# A minibinder against a ToxN/AbiQ family toxin

The binder covers one face of a target helix, the stretch of chain that follows it, and a neighboring turn between strands. This surface belongs to a ToxN/AbiQ family toxin from a type III toxin-antitoxin system of Eubacteriales.

Target sequence: MGRLKFYEVDSEYLDFLQKSEIDERGFTKVPYHNYENNNKFVCGVVLSFENFNYYAPISSYSIQQKDNILIKDKKGKVKGSIRFNYMFPVPYTCLKCKDFSKEKSESYKHLLFTEYKFCVEKQEEIKNKAKRTYKKVVNKLSPSLLKNSCDFKLLEQKCIEYCIKNNIQHKEIEVDKEVAATKLKKTT

Starting binder, 67 residues: SLARELLEVLKKRGVPSGEAKQAVSRIVRYLRTGEMTEKQLENAIKMIKTAKPSFLRAVIKVLEKAV

Here is the predicted structure of the unmutated complex.
């Protein structure tokens, strides 16, 4: 798995996952693409499992839970959290790198940079927590966690269904274009 | 001929012959009814060729339910 980055997720893909989870469960834990005035974004790849790449939402939610990581600035002030119970698989072509320079609010740009720096510095801890959360959910170790998490196995099936329907090739599911770009940088 | 290719790929990937034939039979029906296009089947075959075991089972489940 490569270096963690922030992405926005294609709204049609998110809508498909949400609808699919509602149809099967009666509710969804997949984040909405746009809520109020801000586009939601995710951090990944936090977990790579059996050709699936998982991305976890970054949220302003600031209370410590077993299946999150609080994001702190240099002074130790909580700025938000990474919420692994809401992580979900995404094909690479359904992602767009989050461009901090397009944000109009200077305070929001500063927040994004702070969160990004934290995620890069703590990426091993982040990846380990994602793996532990995945195992807890798929092995049904906690009824409360199951109720409050995405249905990872269902969403894996729906990710594949979306890719087949939209002719997203296998190469686009597992190959991280950032890895290819990193290799190109190293040769210059 | 895509149906034949699917059968051969499933067998090569270790899917039991009975299960592979059942999946192919359903795919042939989906192609005839228009529930699946040839392009969708081509993409699924490419996925099956390189899929790890959990992913392979997930692809088979998707093919059996119609896309």
């Amino acid at each position: 798995m490569g270096r963690l980055k922030f992405y926005e997720v294609d709204s049609e893909y998110l809508d498909f996952l949400q609808k699919s989870e509602i149809d099967e469960r009666g509710f969804t834990k997949v984040p909405y693409h746009n809520y109020e005035n801000n586009n939601k974004f995710v951090c990944g790849v936090v977990l790579s499992f059996e050709n699936f790449n998982y991305y976890a939402p970054i949220s302003s939610y600031s209370i410590q839970q077993k299946d999150n990581i609080l994001i702190k600035d240099k002074k130790g002030k909580v700025k938000g959290s990474i919420r692994f119970n809401y992580m979900f698989p995404v094909p690479y072509t359904c992602l767009k790198c989050k461009d901090f320079s397009k944000e109009k609010s200077e305070s929001y740009k500063h927040l994004l940079f702070t969160e990004y720096k934290f995620c890069v510095e703590k990426q091993e801890e982040i990846k380990n927590k994602a793996k532990r959360t995945y195992k807890k959910v798929v092995n049904k170790l906690s009824p409360s966690l199951l109720k409050n998490s995405c249905d990872f196995k269902l969403l894996e099936q729906k990710c594949i269904e979306y890719c087949i329907k939209n002719n997203i090739q296998h190469k686009e599911i597992e190959v991280d274009k950032e890895v290819a770009a990193t290799k190109l940088k190293k040769t210059t | 001929s895509l149906a034949r290719e699917l059968l051969e790929v499933l067998k090569k990937r270790g899917v039991p012959s009975g299960e592979a034939k059942q999946a192919v039979s359903r795919i042939v029906r989906y192609l005839r009814t228009g529930e699946m296009t040839e392009k969708q089947l081509e993409n699924a075959i490419k996925m099956i060729k390189t899929a790890k075991p959990s992913f392979l089972r997930a692809v088979i489940k998707v093919l059996e339910k119609a896309v």

All structures here are computed, and every statement about binding is a prediction drawn from a modeled interface, not a measurement.

Binder helices 3 and 4 meet the target around I160, I164 and H170, and at the turn formed by its E50 and N51. Mutations are always in the binder, and each design is made from and compared with the template, the best design so far.

## Helix 3 and target H170

The first design combines K39Q, Q40S, M47Q and T50I. In the template, K39 grazes target N167, Q40 and M47 lie against target I164 and its neighbors, and T50 hydrogen-bonds to target H170. Predicted binding is weaker, so the template stays. The model cannot place this binder reliably, and no single mutation can be blamed.

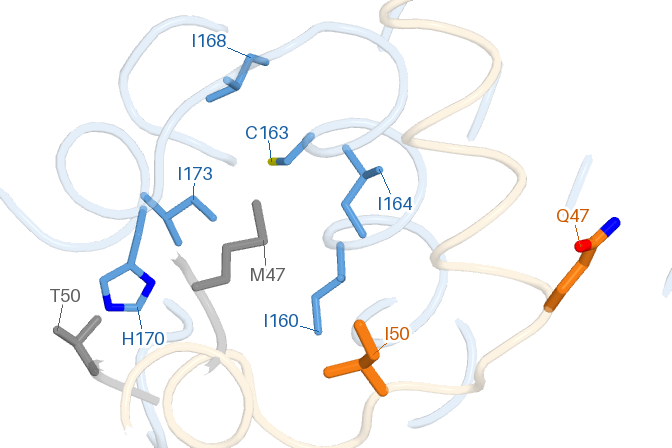
M47Q and T50I overlaid on the template's pose, with old side chains gray, new ones orange, and target residues, including I164 and H170, blue. Only one of the repeated predictions is pictured each time, with dashes for its possible hydrogen bonds; the text follows the consensus of the predictions, so the two can differ.

T50V alone replaces the threonine that bonds to target H170. The mutation is predicted to be helpful and enters the template. V50 only brushes target N51, and binder M47 loses its contact with H170. The hydroxyl appears dispensable, though the contacts do not explain the gain.

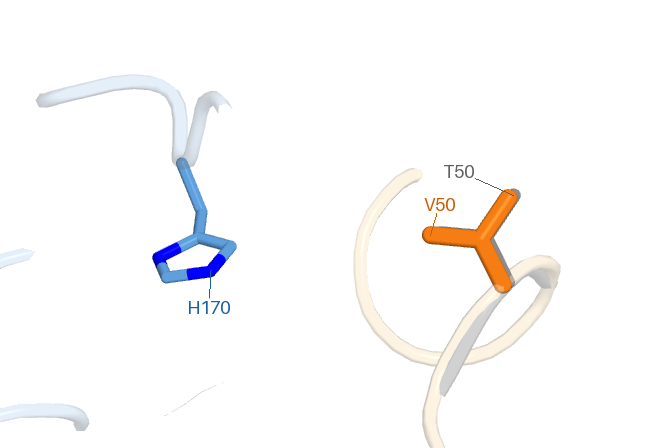
T50V beside target H170.

## Helix 4 and the target's helix and turn

F55Q and V59M change two residues resting on target I160, with F55 also reaching target N51, F52 and H170. Predicted binding is much weaker, and no dependable pose emerges. A polar amide may suit this largely hydrophobic patch poorly, or the longer methionine may crowd it.

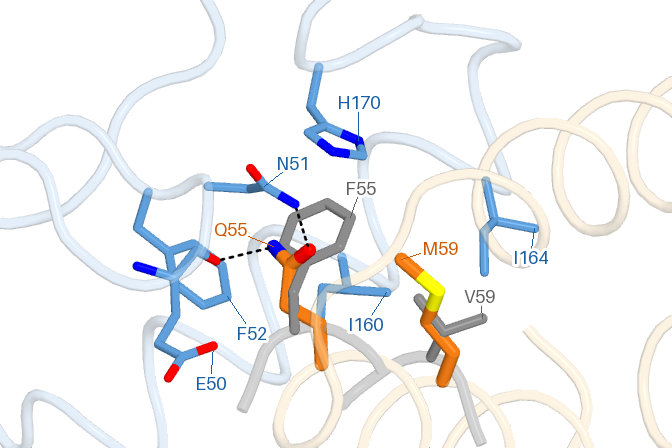
F55Q and V59M near target N51, F52, I160 and H170.

V62T puts a hydroxyl in place of a methyl on a side chain touching target I160, E161 and I164. The change is predicted to be harmful. T62 keeps only the E161 contact, suggesting that in this template the lost isoleucine packing goes uncompensated.

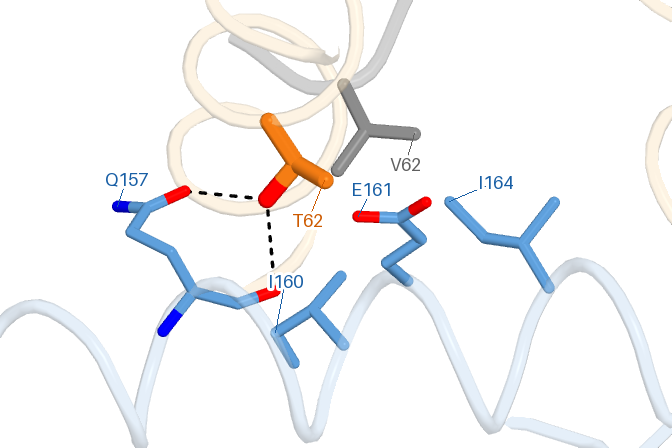
V62T among target Q157, I160, E161 and I164.

Next come K46Q, S54Q and F55M. K46 skims target Q169, S54 leans on target E50, and F55 fills the patch around target F52 and I160. Predicted binding is stronger, and all three carry forward. Q54 reaches target F49, E50 and K153 and hydrogen-bonds to target Y134 and E156, while its backbone bonds to E50. M55 keeps target N51, F52 and I160, and Q46 has no lasting contact. Glutamine's longer polar reach is a plausible cause, but it is not tested alone.

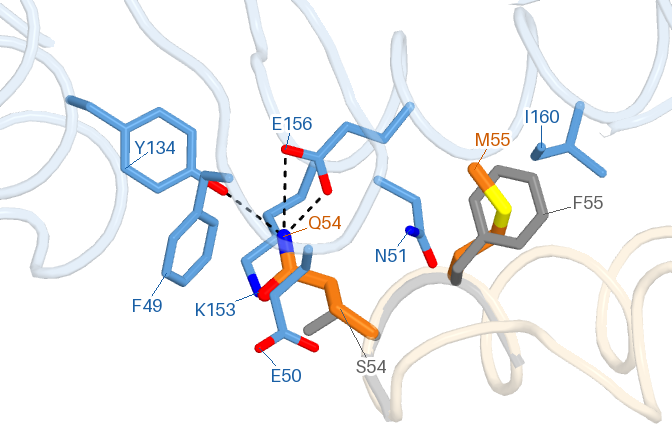
F55M and S54Q with target F49, E50, Y134, E156 and I160.

## Helix 3 and the loop around target I168

K39T and N43Q alter K39, which rests on target N167, and N43, which bonds to the backbone of target I168 and touches Q169. Predicted binding is much weaker. Both new residues keep those contacts, yet binder V50 and A58 lose the packing they now have on target H170 and I160, respectively. The longer glutamine may preserve its bond by displacing the binder, although K39T could contribute.

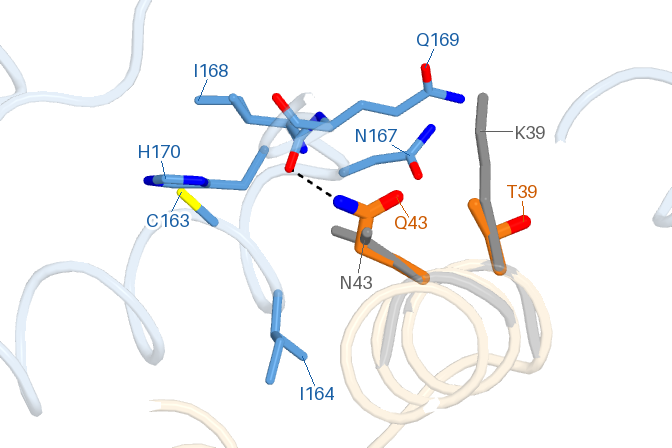
N43Q and K39T near target N167, I168 and Q169, with the old binder overlaid on the new pose.

## The outer scaffold and helix 4

P16S, in a loop, and A20R, in helix 2, affect residues with no stable target contact. Together they are predicted to be helpful, and both join the template. Neither new residue engages the target, so the contacts offer no explanation.

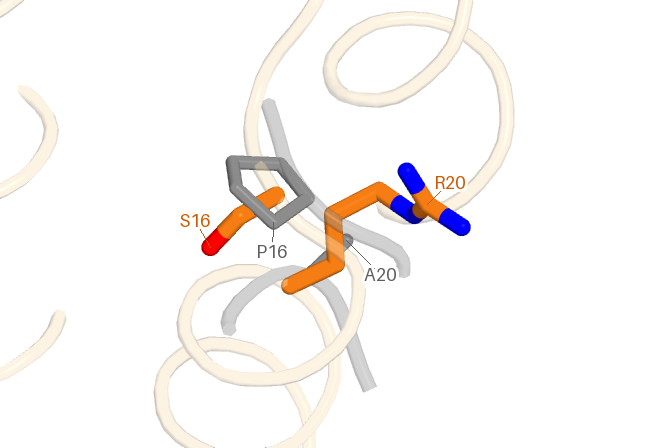
P16S and A20R, with no target residue close enough to draw.

Q22V, off the interface in helix 2, is paired with V62T, at the valine against target I160, E161 and I164. This design has weaker predicted binding. T62 and the backbone of binder A58 gain hydrogen bonds to target Q157, but positions 47 and 62 lose target I160, and binder Q54 loses target F49 and Y134. The new bonds may not repay those losses here, and the share of Q22V is unknown.

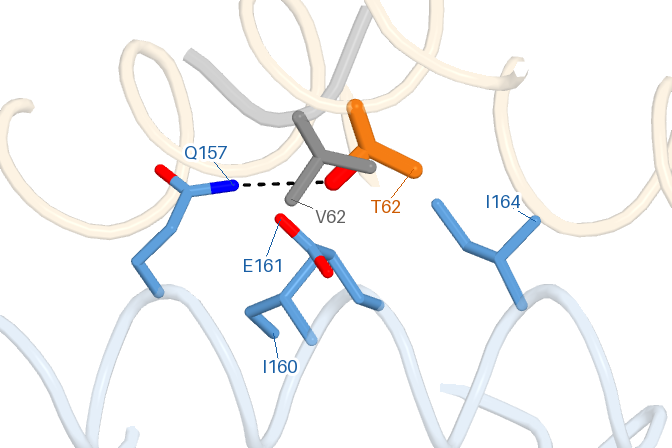
V62T facing target Q157, I160, E161 and I164.

Another design joins M36L, K52R, K61E and V62T. M36 grazes target I164, K52 lies along target E50 and N51, K61 rests on target Q157, and V62 sits as before. The set is predicted to be harmful. R52 adds a salt bridge to E50 and T62 bonds to Q157, but E61 hardly reaches Q157 and packing on target I160 thins again. Added polar contacts evidently do not guarantee a gain.

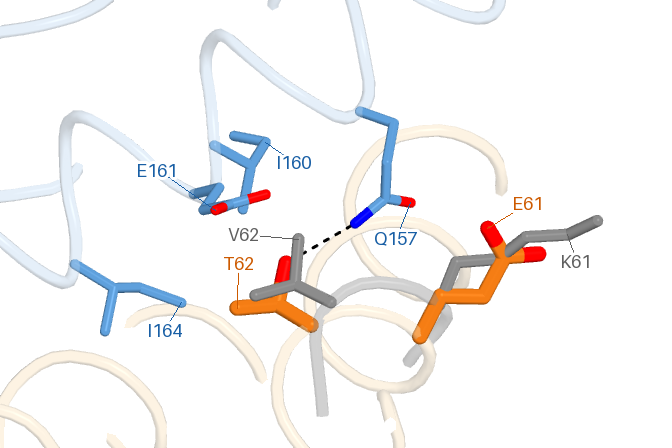
V62T and K61E beside target Q157, I160 and E161.

## Helices 3 and 4, and helix 1 away from the target

N43D and K61R change the asparagine bonded to the backbone of target I168 and the lysine on target Q157. Predicted binding is far weaker, with no trustworthy placement. If N43 donates its hydrogen bond to a backbone carbonyl, aspartate could not replace it, though K61R is not separately tested.

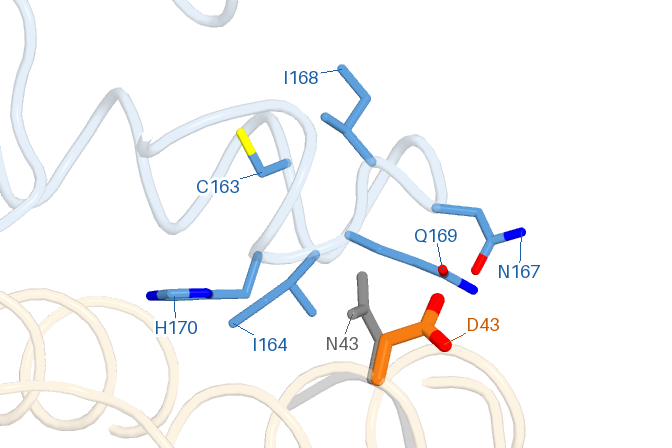
N43D overlaid on the template's pose near target C163, I168 and Q169.

R13A shortens a helix 1 residue that makes no regular contact with the target. It is predicted to be harmful. A13 also stays clear, and the interface even gains contacts, including a bond from binder Q54 to target K153. These do not account for the result, which might reflect a role for arginine within the binder's fold.

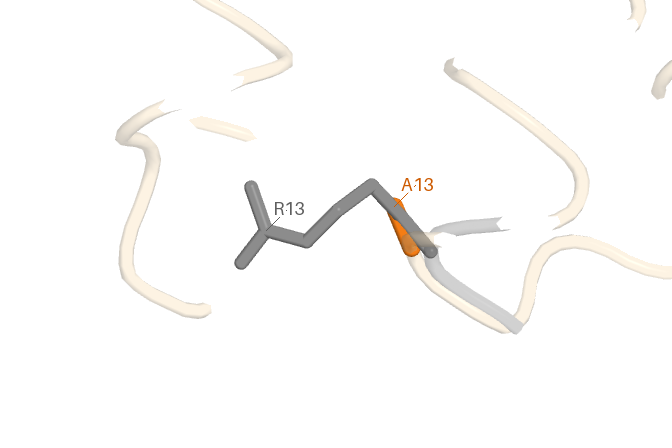
R13A, with no target residue in drawing range.

Q40S and V59M now appear together. Q40 lies on target I164 and K165 and bonds to the K165 backbone, while V59 touches target I160. Predicted binding is much weaker, and the pose is uncertain. Serine may be too short to make the glutamine's contacts, or methionine too long for the valine's space.

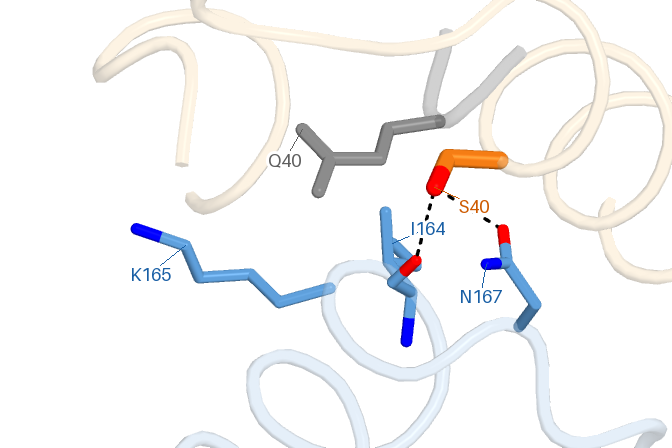
Q40S near target I164, K165 and N167.

## The start of helix 4 and the target's turn

N43G, K52Y, M55R and A58G span the interface. N43 holds the target's I168 backbone, K52 lines its turn, M55 contacts its N51, F52, I160 and I173, and A58 meets its Q157 and I160. The combination is predicted to be very harmful, and no reliable complex is modeled. Burying arginine's charge and loosening the helices with glycines are both plausible costs.

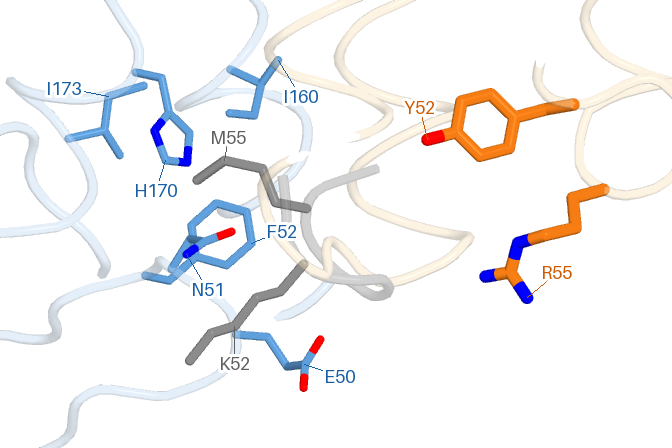
M55R and K52Y overlaid on the template's pose near target E50, N51, F52 and I160.

A44I, P53A, Q54Y and V62S follow. A44 and V62 both touch target I164, P53 skims target E50, and Q54 bonds to target Y134 and E156. Predicted binding is far weaker, and the binder has no convincing position. Isoleucine and tyrosine may be too bulky at these sites and serine too small, but their effects cannot be separated.

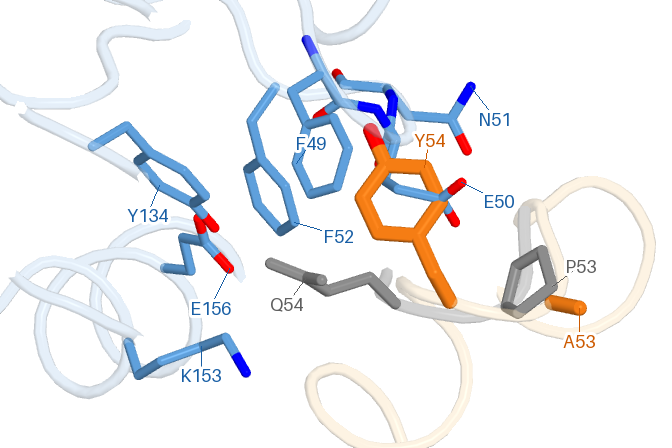
Q54Y and P53A overlaid on the template's pose near target E50, Y134, K153 and E156.

## The helix contacts and the scaffold behind them

L7A, E35R and A66G, at positions without persistent target contact, accompany V62T at the valine on target I160, E161 and I164. Predicted binding is stronger, and all four enter the template. T62 and the binder's A58 backbone bond to target Q157, while A7, R35 and G66 remain off the target. Those same bonds appear in designs with weaker predicted binding, so the accompanying mutations probably matter, perhaps by adjusting the fold.

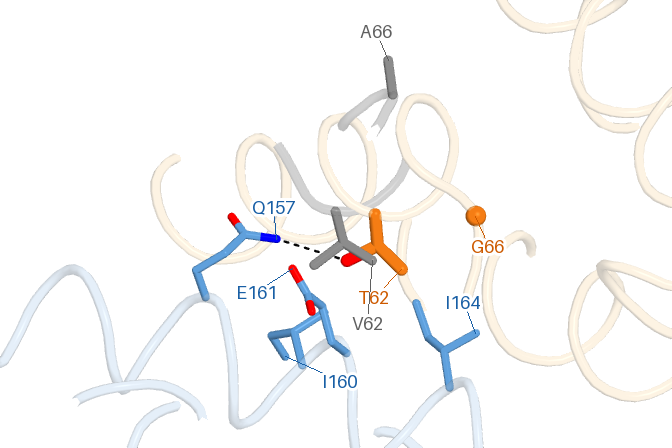
V62T and A66G with target Q157, I160, E161 and I164.

M47W, K52Q and P53Y replace the methionine on target I164, the lysine along the target's turn, and the proline brushing target E50. Together they are predicted to be harmful. W47 spreads over target I160, C163, Q169 and H170 and bonds to the I168 backbone, but leaves I164. Q52 keeps the lysine's contacts, and the Y53 backbone bonds to E50. Binder N43, Q54 and M55 each lose some packing, so fitting the larger rings may disturb their neighbors.

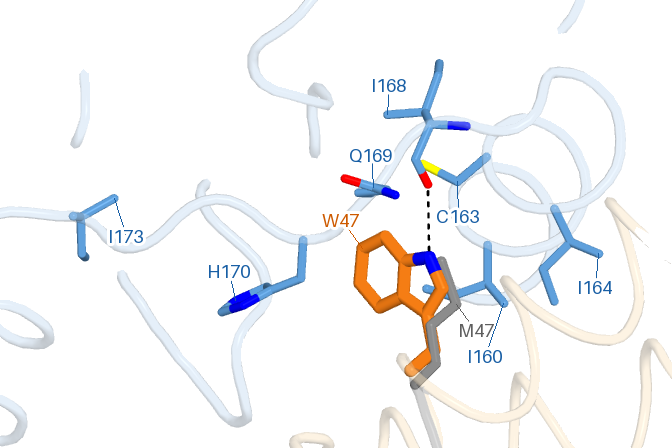
M47W among target I160, C163, I164, I168 and H170.

V9A, A23V, Y30N and I60M fall in helices 1, 2 and 4, at residues with no sustained target contact. Predicted binding is stronger, and this design becomes the template. The new side chains also stay off the target, so any benefit is presumably indirect and cannot be assigned to one mutation.

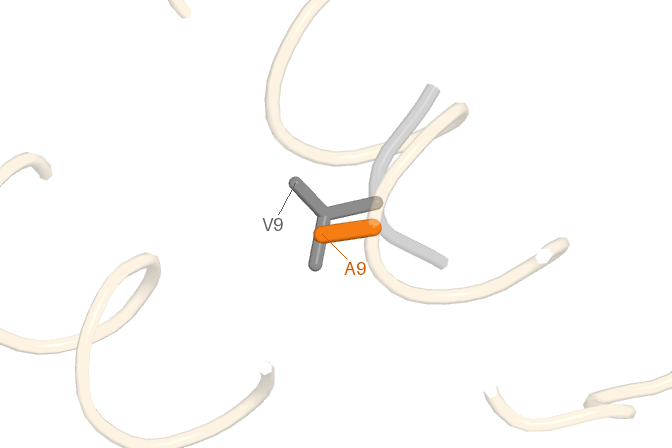
V9A, with no target residue near enough to show.

## The whole interface

The last template is the best design overall, with a confidently modeled interface and far stronger predicted binding than the start. It carries L7A, V9A, P16S, A20R, A23V, Y30N, E35R, K46Q, T50V, S54Q, F55M, I60M, V62T and A66G.

Final binder: SLARELAEALKKRGVSSGERKQVVSRIVRNLRTGRMTEKQLENAIQMIKVAKPQMLRAVMKTLEKGV

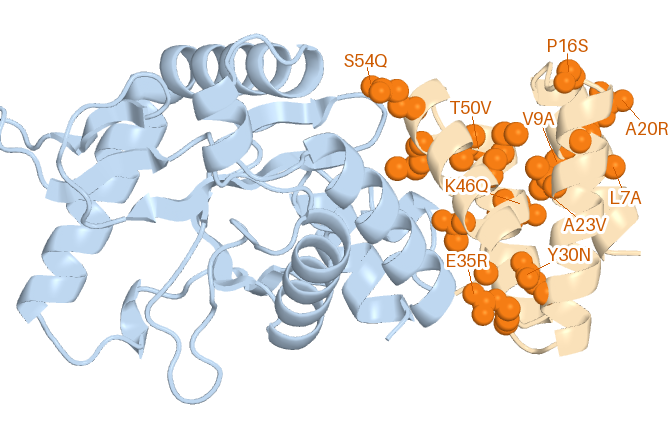
The final complex, with the target pale blue, the binder pale orange, and side chains that differ from the start as orange spheres.

The predictions favor a hydrophobic center of small or flexible side chains: binder A44 and M47 on target I164, binder M55, A58 and V59 on target I160, and valine rather than threonine at 50, near target H170. Around it, they favor neutral amides of suitable length, with binder Q40 and N43 bonding to the target backbone at K165 and I168, and binder Q54 reaching target F49, E50 and K153. Binder K52 lines the turn, and binder K65 forms a salt bridge with target E161, though close to the like charge of target K158. Position 62 suits valine, with threonine favored only in the company of L7A, E35R and A66G.

The predictions disfavor designs that replace N43, shorten Q40, put glutamine or arginine at 55, lengthen V59, or place large rings at 47 or 54, although all of that evidence comes from combined mutations. Positions away from the target shift predicted binding in both directions, so additional contacts alone are a poor guide to what this surface favors.